A helical minibinder for Staphylococcus aureus tRNA-specific adenosine deaminase

A tryptophan, the only one in the target chain, sits in a loop at the binding site on the tRNA-specific adenosine deaminase of Staphylococcus aureus. It shares the site with arginines, a hydrophobic helix and a loop bearing leucines and a phenylalanine.

Target sequence: MTNDIYFMTLAIEEAKKAAQLGEVPIGAIITKDDEVIARAHNLRETLQQPTAHAEHIAIERAAKVLGSWRLEGCTLYVTLEPCVMCAGTIVMSRIPRVVYGADDPKGGCSGSLMNLLQQSNFNHRAIVDKGVLKEACSTLLTTFFKNLRANKKSTN

Starting binder, 93 residues: GKKYEKKYKKFIEAVMARFKEFVQEEEGKDKEEFIKNLEEFRDFYKAFRKFLLKKAKEFENDEEWRDMVLAMALLVKENIKYIEEKLEELKNQ

The two are predicted to dock like this:
Amino acid sequence: MTNDIYFMTLAIEEAKKAAQLGEVPIGAIITKDDEVIARAHNLRETLQQPTAHAEHIAIERAAKVLGSWRLEGCTLYVTLEPCVMCAGTIVMSRIPRVVYGADDPKGGCSGSLMNLLQQSNFNHRAIVDKGVLKEACSTLLTTFFKNLRANKKSTN
Amino acid sequence: GKKYEKKYKKFIEAVMARFKEFVQEEEGKDKEEFIKNLEEFRDFYKAFRKFLLKKAKEFENDEEWRDMVLAMALLVKENIKYIEEKLEELKNQ
């Protein structure tokens, strides 16, 4: 619990890297035994891959580090509430704990529109802790979209 | 085809291709472990698809969200089909 702020700070650092690339600023960290084993940020536009979300990339990287698709003992830290695709990937990979910063009321599937991570009829469930550094995570997104709108007006 | 299928076609194809790559990578490992993993993925995906279809009915007043959920259910259906084809191949060996 006391390390959650630190690890979410690292996820925010990844989100800022995404913003520098012109990507939506979402970052993710995966830990095991309180050690970072993977970090990633949104690369959807850079890679032209709709699956290149921060949490999805982090999960793939963690799986390579561990030599297993089963991410048992891991915690995923992500700056934005996972969507339907990433929530499905989290369940499939057996991640036991997910920590996220900002809610996504229009697309979030880890507590907002639905909660795929805690369905009793799935073959895996995660502990979900939300709101860690919520304001910082939310501000990254609102600032990014404000800057994107301002840049479009200045180039027209 | 249905409106949501056209709208999400590229997304569905990309996710399916990524899943197939993952399955192909796992196929090169222990056969018994590979079969067990495929069965676990299938069981999850069947439950996931059932849940998504139920949710799509609940979102009848939000066409955009309903269409995304239906597209995800279609994607999951295709992944189930792929898994079942692989399990059948292995059963005949």

All structures and outcomes here came from comparing computed models of the complex, and none was measured.

In the starting model, binder helix 1 ran from target Pro50 to Trp69, helix 2 reached from Trp69 across Met92 to Phe122, and helix 3 met Val84, Met85 and the loop around Leu113. Each step was made from, and compared with, the reference, meaning the best design so far.

1. The F44E/W65V variant was predicted to bind far less strongly than the start. Binder Phe44 on helix 2 had covered target Gly88, Val91, Met92 and Phe122, while Trp65 on helix 3 had lain against target Gly107, Cys109, Leu113 and Met114. The variant could not be placed reliably. A carboxylate is costly to bury in a nonpolar patch, although this step could not separate the two changes.

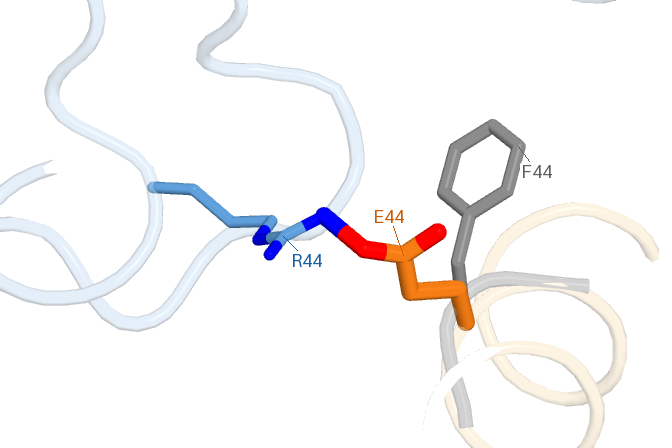
F44E with target Arg44, the earlier binder superposed on the new pose; the old side chain is gray, the new one orange and target residues blue. These views use one predicted model apiece and draw its polar contacts as dashes; a bond that most other predictions lack is treated as absent in the text.

2. With F51L, the modelled hold on the target tightened slightly, and this variant became the reference. On binder helix 2, Phe51 had touched target Met114, Leu116, Gln119 and Phe122, whereas leucine kept only Gln119 and Phe122. The shorter reach did not itself explain the gain, but a smaller side chain may have sat more easily against this loop.

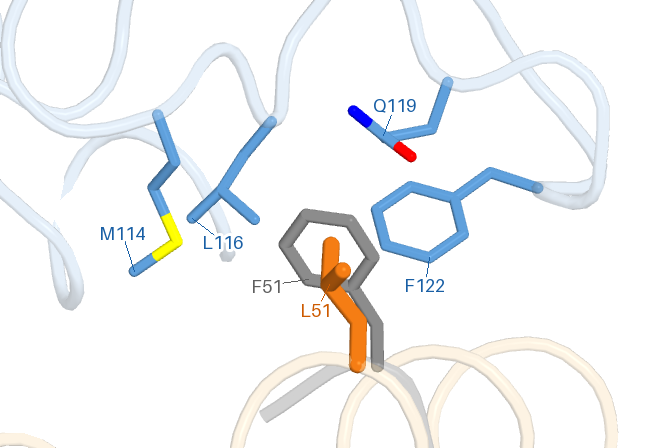
F51L with target Met114, Leu116, Gln119 and Phe122.

3. In the predictions, M72N appeared to compromise binding. Met72 on binder helix 3 had rested on target Val84 and Met85, and asparagine reached only Val84. Binder Phe48 also left Val84, and Glu33 lost a salt bridge to target Arg70. A short polar amide was probably a poor substitute for methionine on this greasy surface.

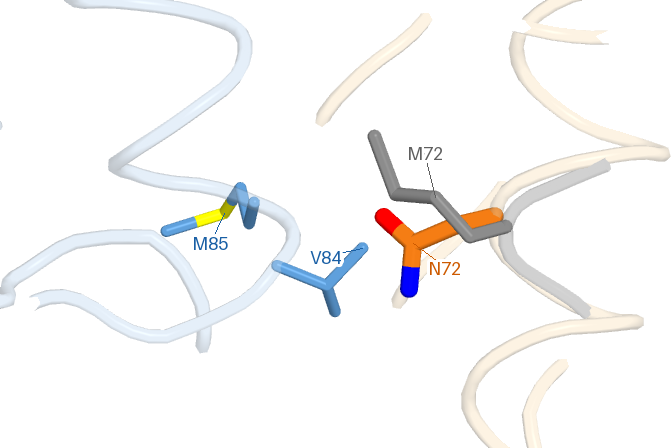
M72N with target Val84 and Met85.

4. K10W/M68Y was expected to make a looser binder than the reference. On helix 1, Lys10 had only grazed target Pro50, and tryptophan leaned on Gln49 instead. On helix 3, tyrosine met target Val84 as Met68 had. Contacts shifted elsewhere: binder Tyr8 gained target Pro50, for example, while Ala14, Phe19 and Asn37 stopped packing against target Pro50, Met92 and Trp69, respectively. Added bulk at either position may have nudged the binder out of register.

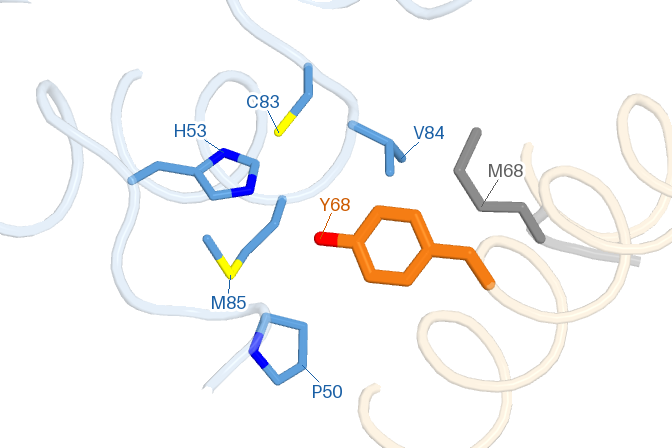
M68Y with target Pro50, His53, Cys83, Val84 and Met85.

5. The computed effect of F22I on binding was a large reduction. Phe22 on binder helix 1 had lain against target Trp69, but isoleucine scarcely reached either Trp69 or Met92. Binder Glu26 gained a hydrogen bond to Trp69, while Ala14 left target Pro50 and Leu51 left Phe122. The indole seemed to need a longer, flatter partner than a beta-branched side chain could provide.

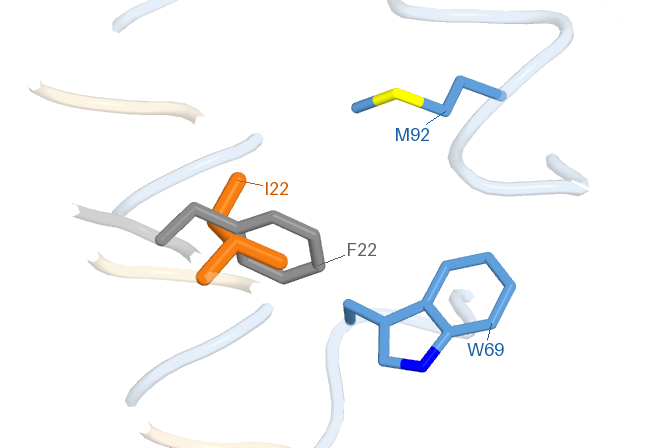
F22I with target Trp69 and Met92.

6. Predicted affinity after F41D was greatly reduced. Phe41 on binder helix 2 had bridged target Trp69 and Met92, and with aspartate no dependable binding geometry emerged. Target Arg70 and Arg94 might make an acid look attractive in this region, but the position faced nonpolar side chains, where losing a ring and burying a charge would both be costly.

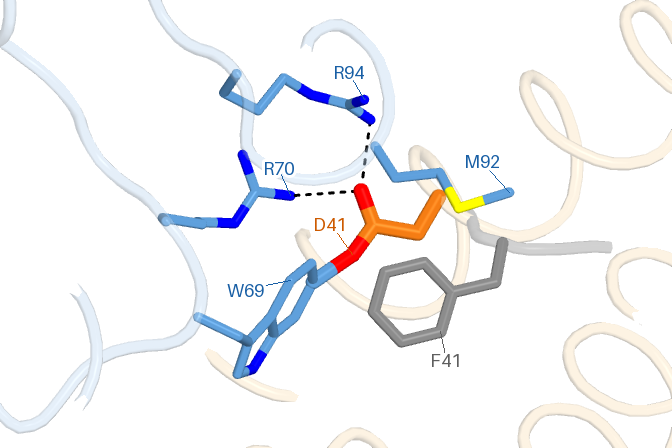
F41D with target Trp69, Arg70, Met92 and Arg94.

7. The F11L variant was modelled as binding much less strongly. Phe11 on binder helix 1 had spanned target Pro50 and Met85, and leucine retained only Pro50. Farther away, target Arg70 lost its salt bridge with binder Glu33 and came close to the like charge of binder Lys36. Hydrophobicity alone was apparently insufficient here, perhaps because reaching Met85 helped to seat the whole helix.

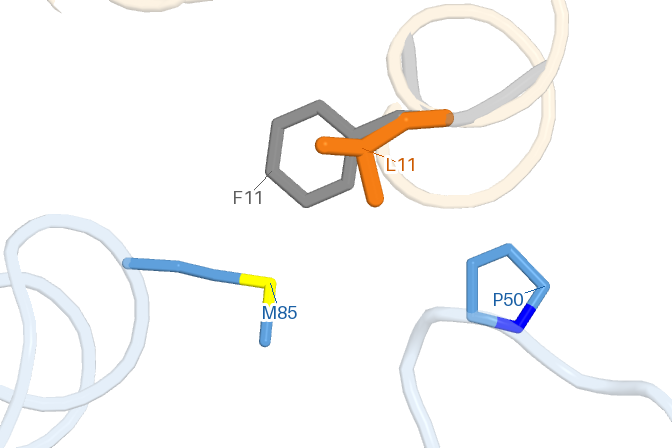
F11L with target Pro50 and Met85.

8. With N37I/A47Y, the predicted grip loosened sharply. Asn37 on binder helix 2 had touched target Trp69 and hydrogen-bonded to Arg70, whereas isoleucine, whose side chain cannot form that bond, only brushed Arg70. Farther along, Tyr47 kept alanine's contact with target Phe122 and added Asn121. Binder Glu40 lost its links to target Arg94 and the Asn123 backbone. The missing amide, the larger ring or both could have disturbed this polar network.

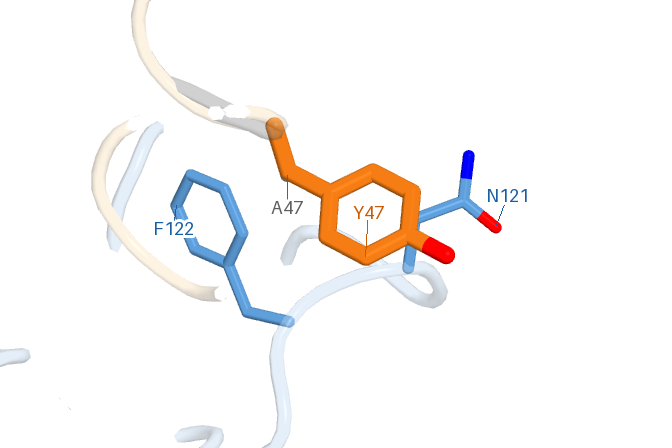
A47Y with target Asn121 and Phe122.

9. In the models, F44Y/K55F appeared to compromise binding severely. Both changes lay on binder helix 2, where Phe44 had occupied the patch around target Gly88 and Lys55 had rested on Met114. The new placement was too uncertain for its contacts to be read. There may have been no room for a hydroxyl at position 44, but the change at 55 could also have been responsible.

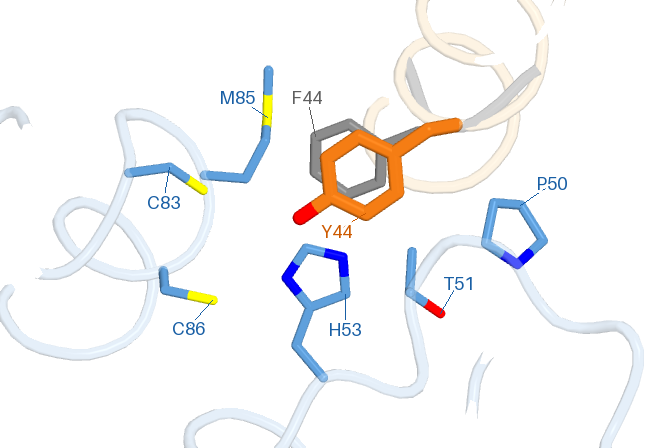
F44Y with target Pro50, Thr51, His53, Cys83, Met85 and Cys86, the earlier binder superposed on the new pose.

10. L51V was predicted to make a slightly tighter binder and was carried into the reference. Like leucine, valine touched target Gln119 and Phe122. Binder Phe22 regained target Met92, while Glu40 lost its hydrogen bond to the target Asn123 backbone. With the local partners unchanged, the small gain had no clear structural explanation.

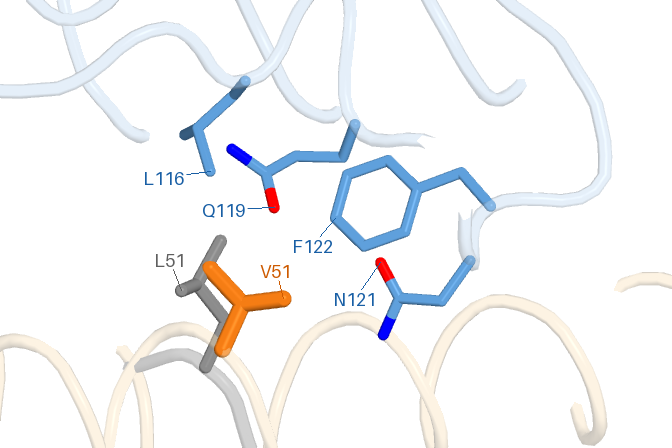
L51V with target Leu116, Gln119, Asn121 and Phe122.

11. The effect of F44E alone was a steep reduction in computed binding. Without the binder's ring over target Gly88, Val91, Met92 and Phe122, the complex again had no trustworthy arrangement. Glycine leaves a shallow hollow on a helix, which plausibly suited a phenyl ring much better than a hydrated carboxylate. This change was sufficient to produce a loss like that in step 1, leaving the effect of W65V unknown.

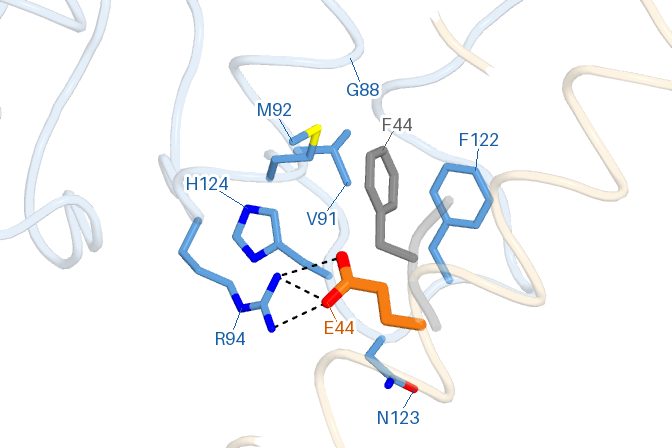
F44E with target Gly88, Val91, Met92, Arg94 and Phe122.

12. Modelled affinity after R18Q was slightly reduced. Arg18 on binder helix 1 had formed a salt bridge with target Glu60. Glutamine instead lay against target Thr51 and hydrogen-bonded to it and to His56. Elsewhere, binder Lys55 and Phe59 picked up target Leu113, and Phe22 left Met92. These exchanges may have nearly cancelled, so the loss could not be assigned to the salt bridge.

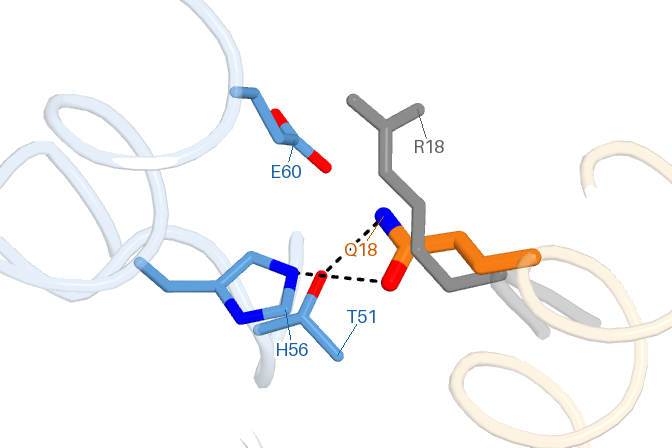
R18Q with target Thr51, His56 and Glu60.

13. The F22Y variant was expected to bind less strongly than the reference. Tyrosine preserved the contact with target Trp69 but not with Met92, and new interactions, including a hydrogen bond from binder Asn37 to Trp69, did not compensate. The penalty was milder than for isoleucine, suggesting that the ring mattered but that a hydroxyl fitted poorly in these nonpolar surroundings.

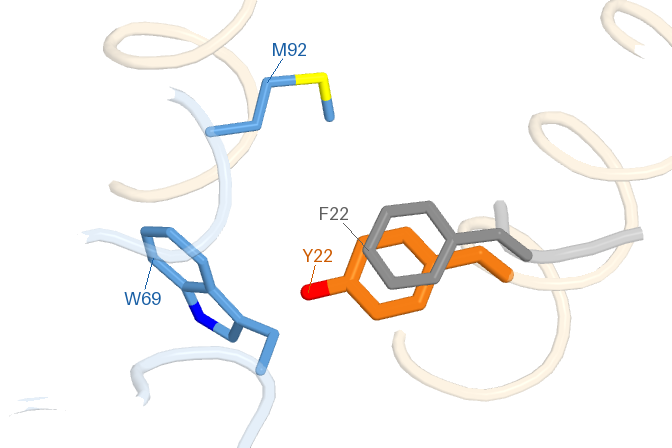
F22Y with target Trp69 and Met92.

14. With E40V/V51T, the computed hold on the target loosened greatly. On binder helix 2, Glu40 had paired with target Arg70 and Arg94, and Val51 had touched Gln119 and Phe122. The variant found no convincing position on the target. Removing the arginines' countercharge was a plausible cause, but threonine also added polarity beside Phe122, and neither change was tested alone.

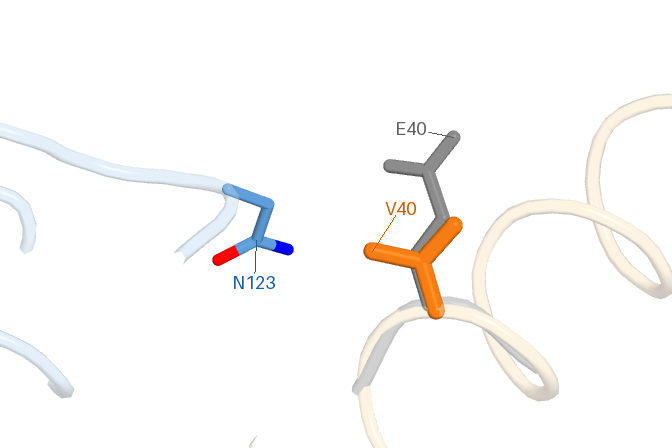
E40V with target Asn123, the earlier binder superposed on the new pose.

15. In the predictions, V51L/W65I appeared to boost binding, and both changes entered the reference. Binder Leu51 added target Leu116 to valine's contacts. On helix 3, Ile65 kept target Leu113 but gave up tryptophan's contact with Gly107. Binder Phe59 also settled against Leu113, and Glu40 recovered its hydrogen bond to the target Asn123 backbone. Leucine had been slightly less favorable than valine while Trp65 was present, so the two aliphatic residues may have fitted the loop better in combination, although W65I was never isolated.

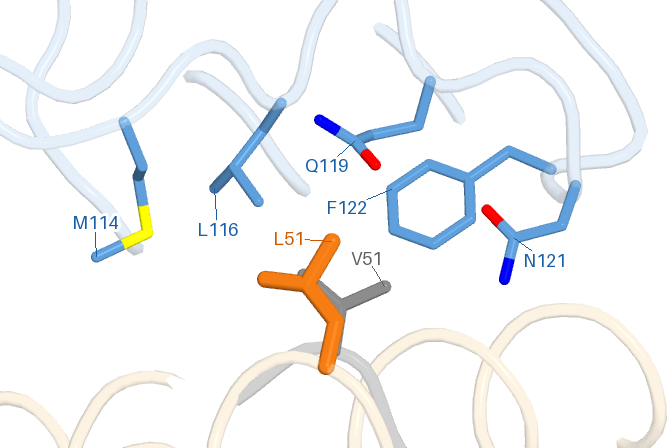
V51L with target Met114, Leu116, Gln119, Asn121 and Phe122.

16. N37H was predicted to make a looser binder than the reference. Histidine kept the hydrogen bond to target Arg70 but leaned on that arginine instead of Trp69. Binder Phe41 also lost Trp69, while helix 1 gained some contacts and lost another. The larger side chain may have disrupted the packing around the tryptophan.

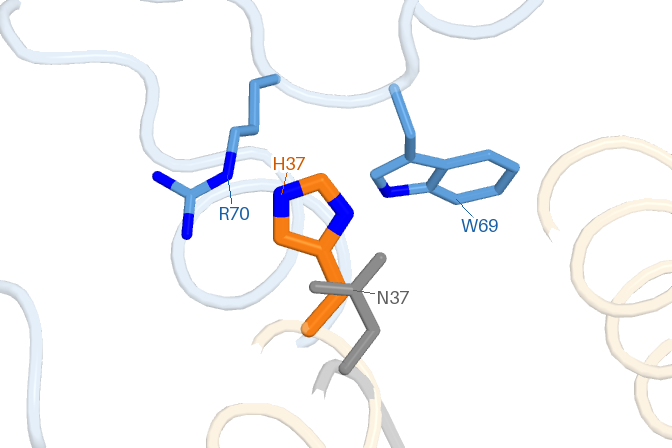
N37H with target Trp69 and Arg70.

17. The modelled effect of R18S on binding was roughly neutral, and the reference kept Arg18. Serine gave up the salt bridge and made only glancing contact with target His56 and Glu60, while binder Glu33 paired with target Arg70. Taken with the small effect of glutamine, this suggested that the bridge to Glu60 contributed little or was readily compensated.

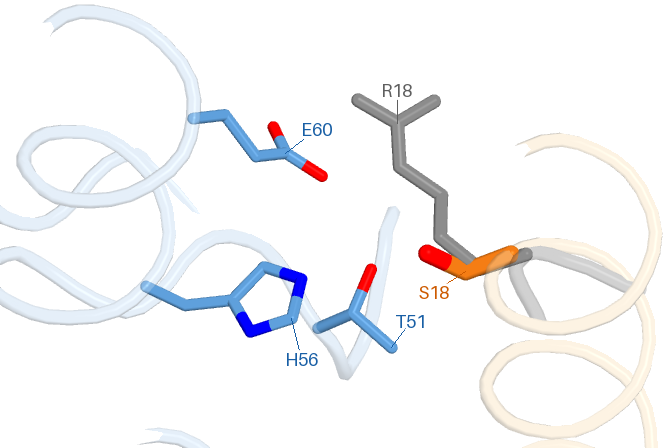
R18S with target Thr51, His56 and Glu60.

The best design was that of step 15, which differed from the start by F51L/W65I. It was predicted to bind far better than the start, and its interface was modelled with confidence.

Final sequence: GKKYEKKYKKFIEAVMARFKEFVQEEEGKDKEEFIKNLEEFRDFYKAFRKLLLKKAKEFENDEEIRDMVLAMALLVKENIKYIEEKLEELKNQ

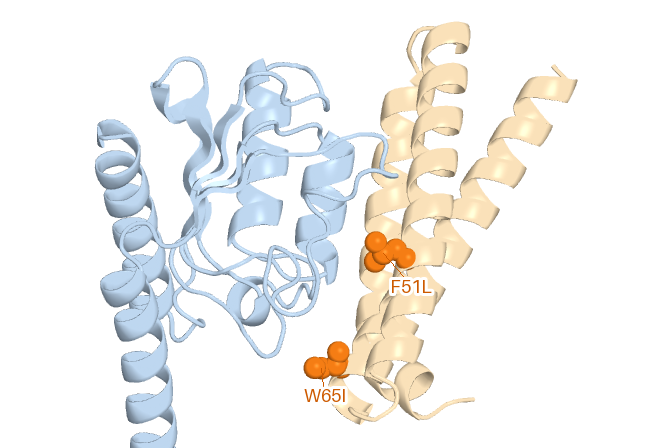
The final complex, with the target pale blue, the binder pale orange and the F51L/W65I side chains as orange spheres.

Overall, the predictions favored a binder built around phenylalanines: Phe11 against target Pro50 and Met85, Phe22 and Phe41 around Trp69, and Phe44 over Gly88, Val91, Met92 and Phe122. Acids at 41 or 44, leucine at 11 and isoleucine at 22 carried large penalties, and even tyrosine at 22 was unfavorable. Methionine suited binder position 72 better than a short amide did.

Among the binder's polar positions, asparagine was preferred at 37, where it met both target Trp69 and Arg70. Glu40, facing target Arg70 and Arg94, looked worth keeping, though that evidence came from a paired change, while position 18 was fairly tolerant. Along the target loop from Leu113 to Phe122, the models favored medium-sized aliphatic residues, best of all Leu51 together with Ile65. None of the paired changes that introduced new aromatic bulk improved predicted binding.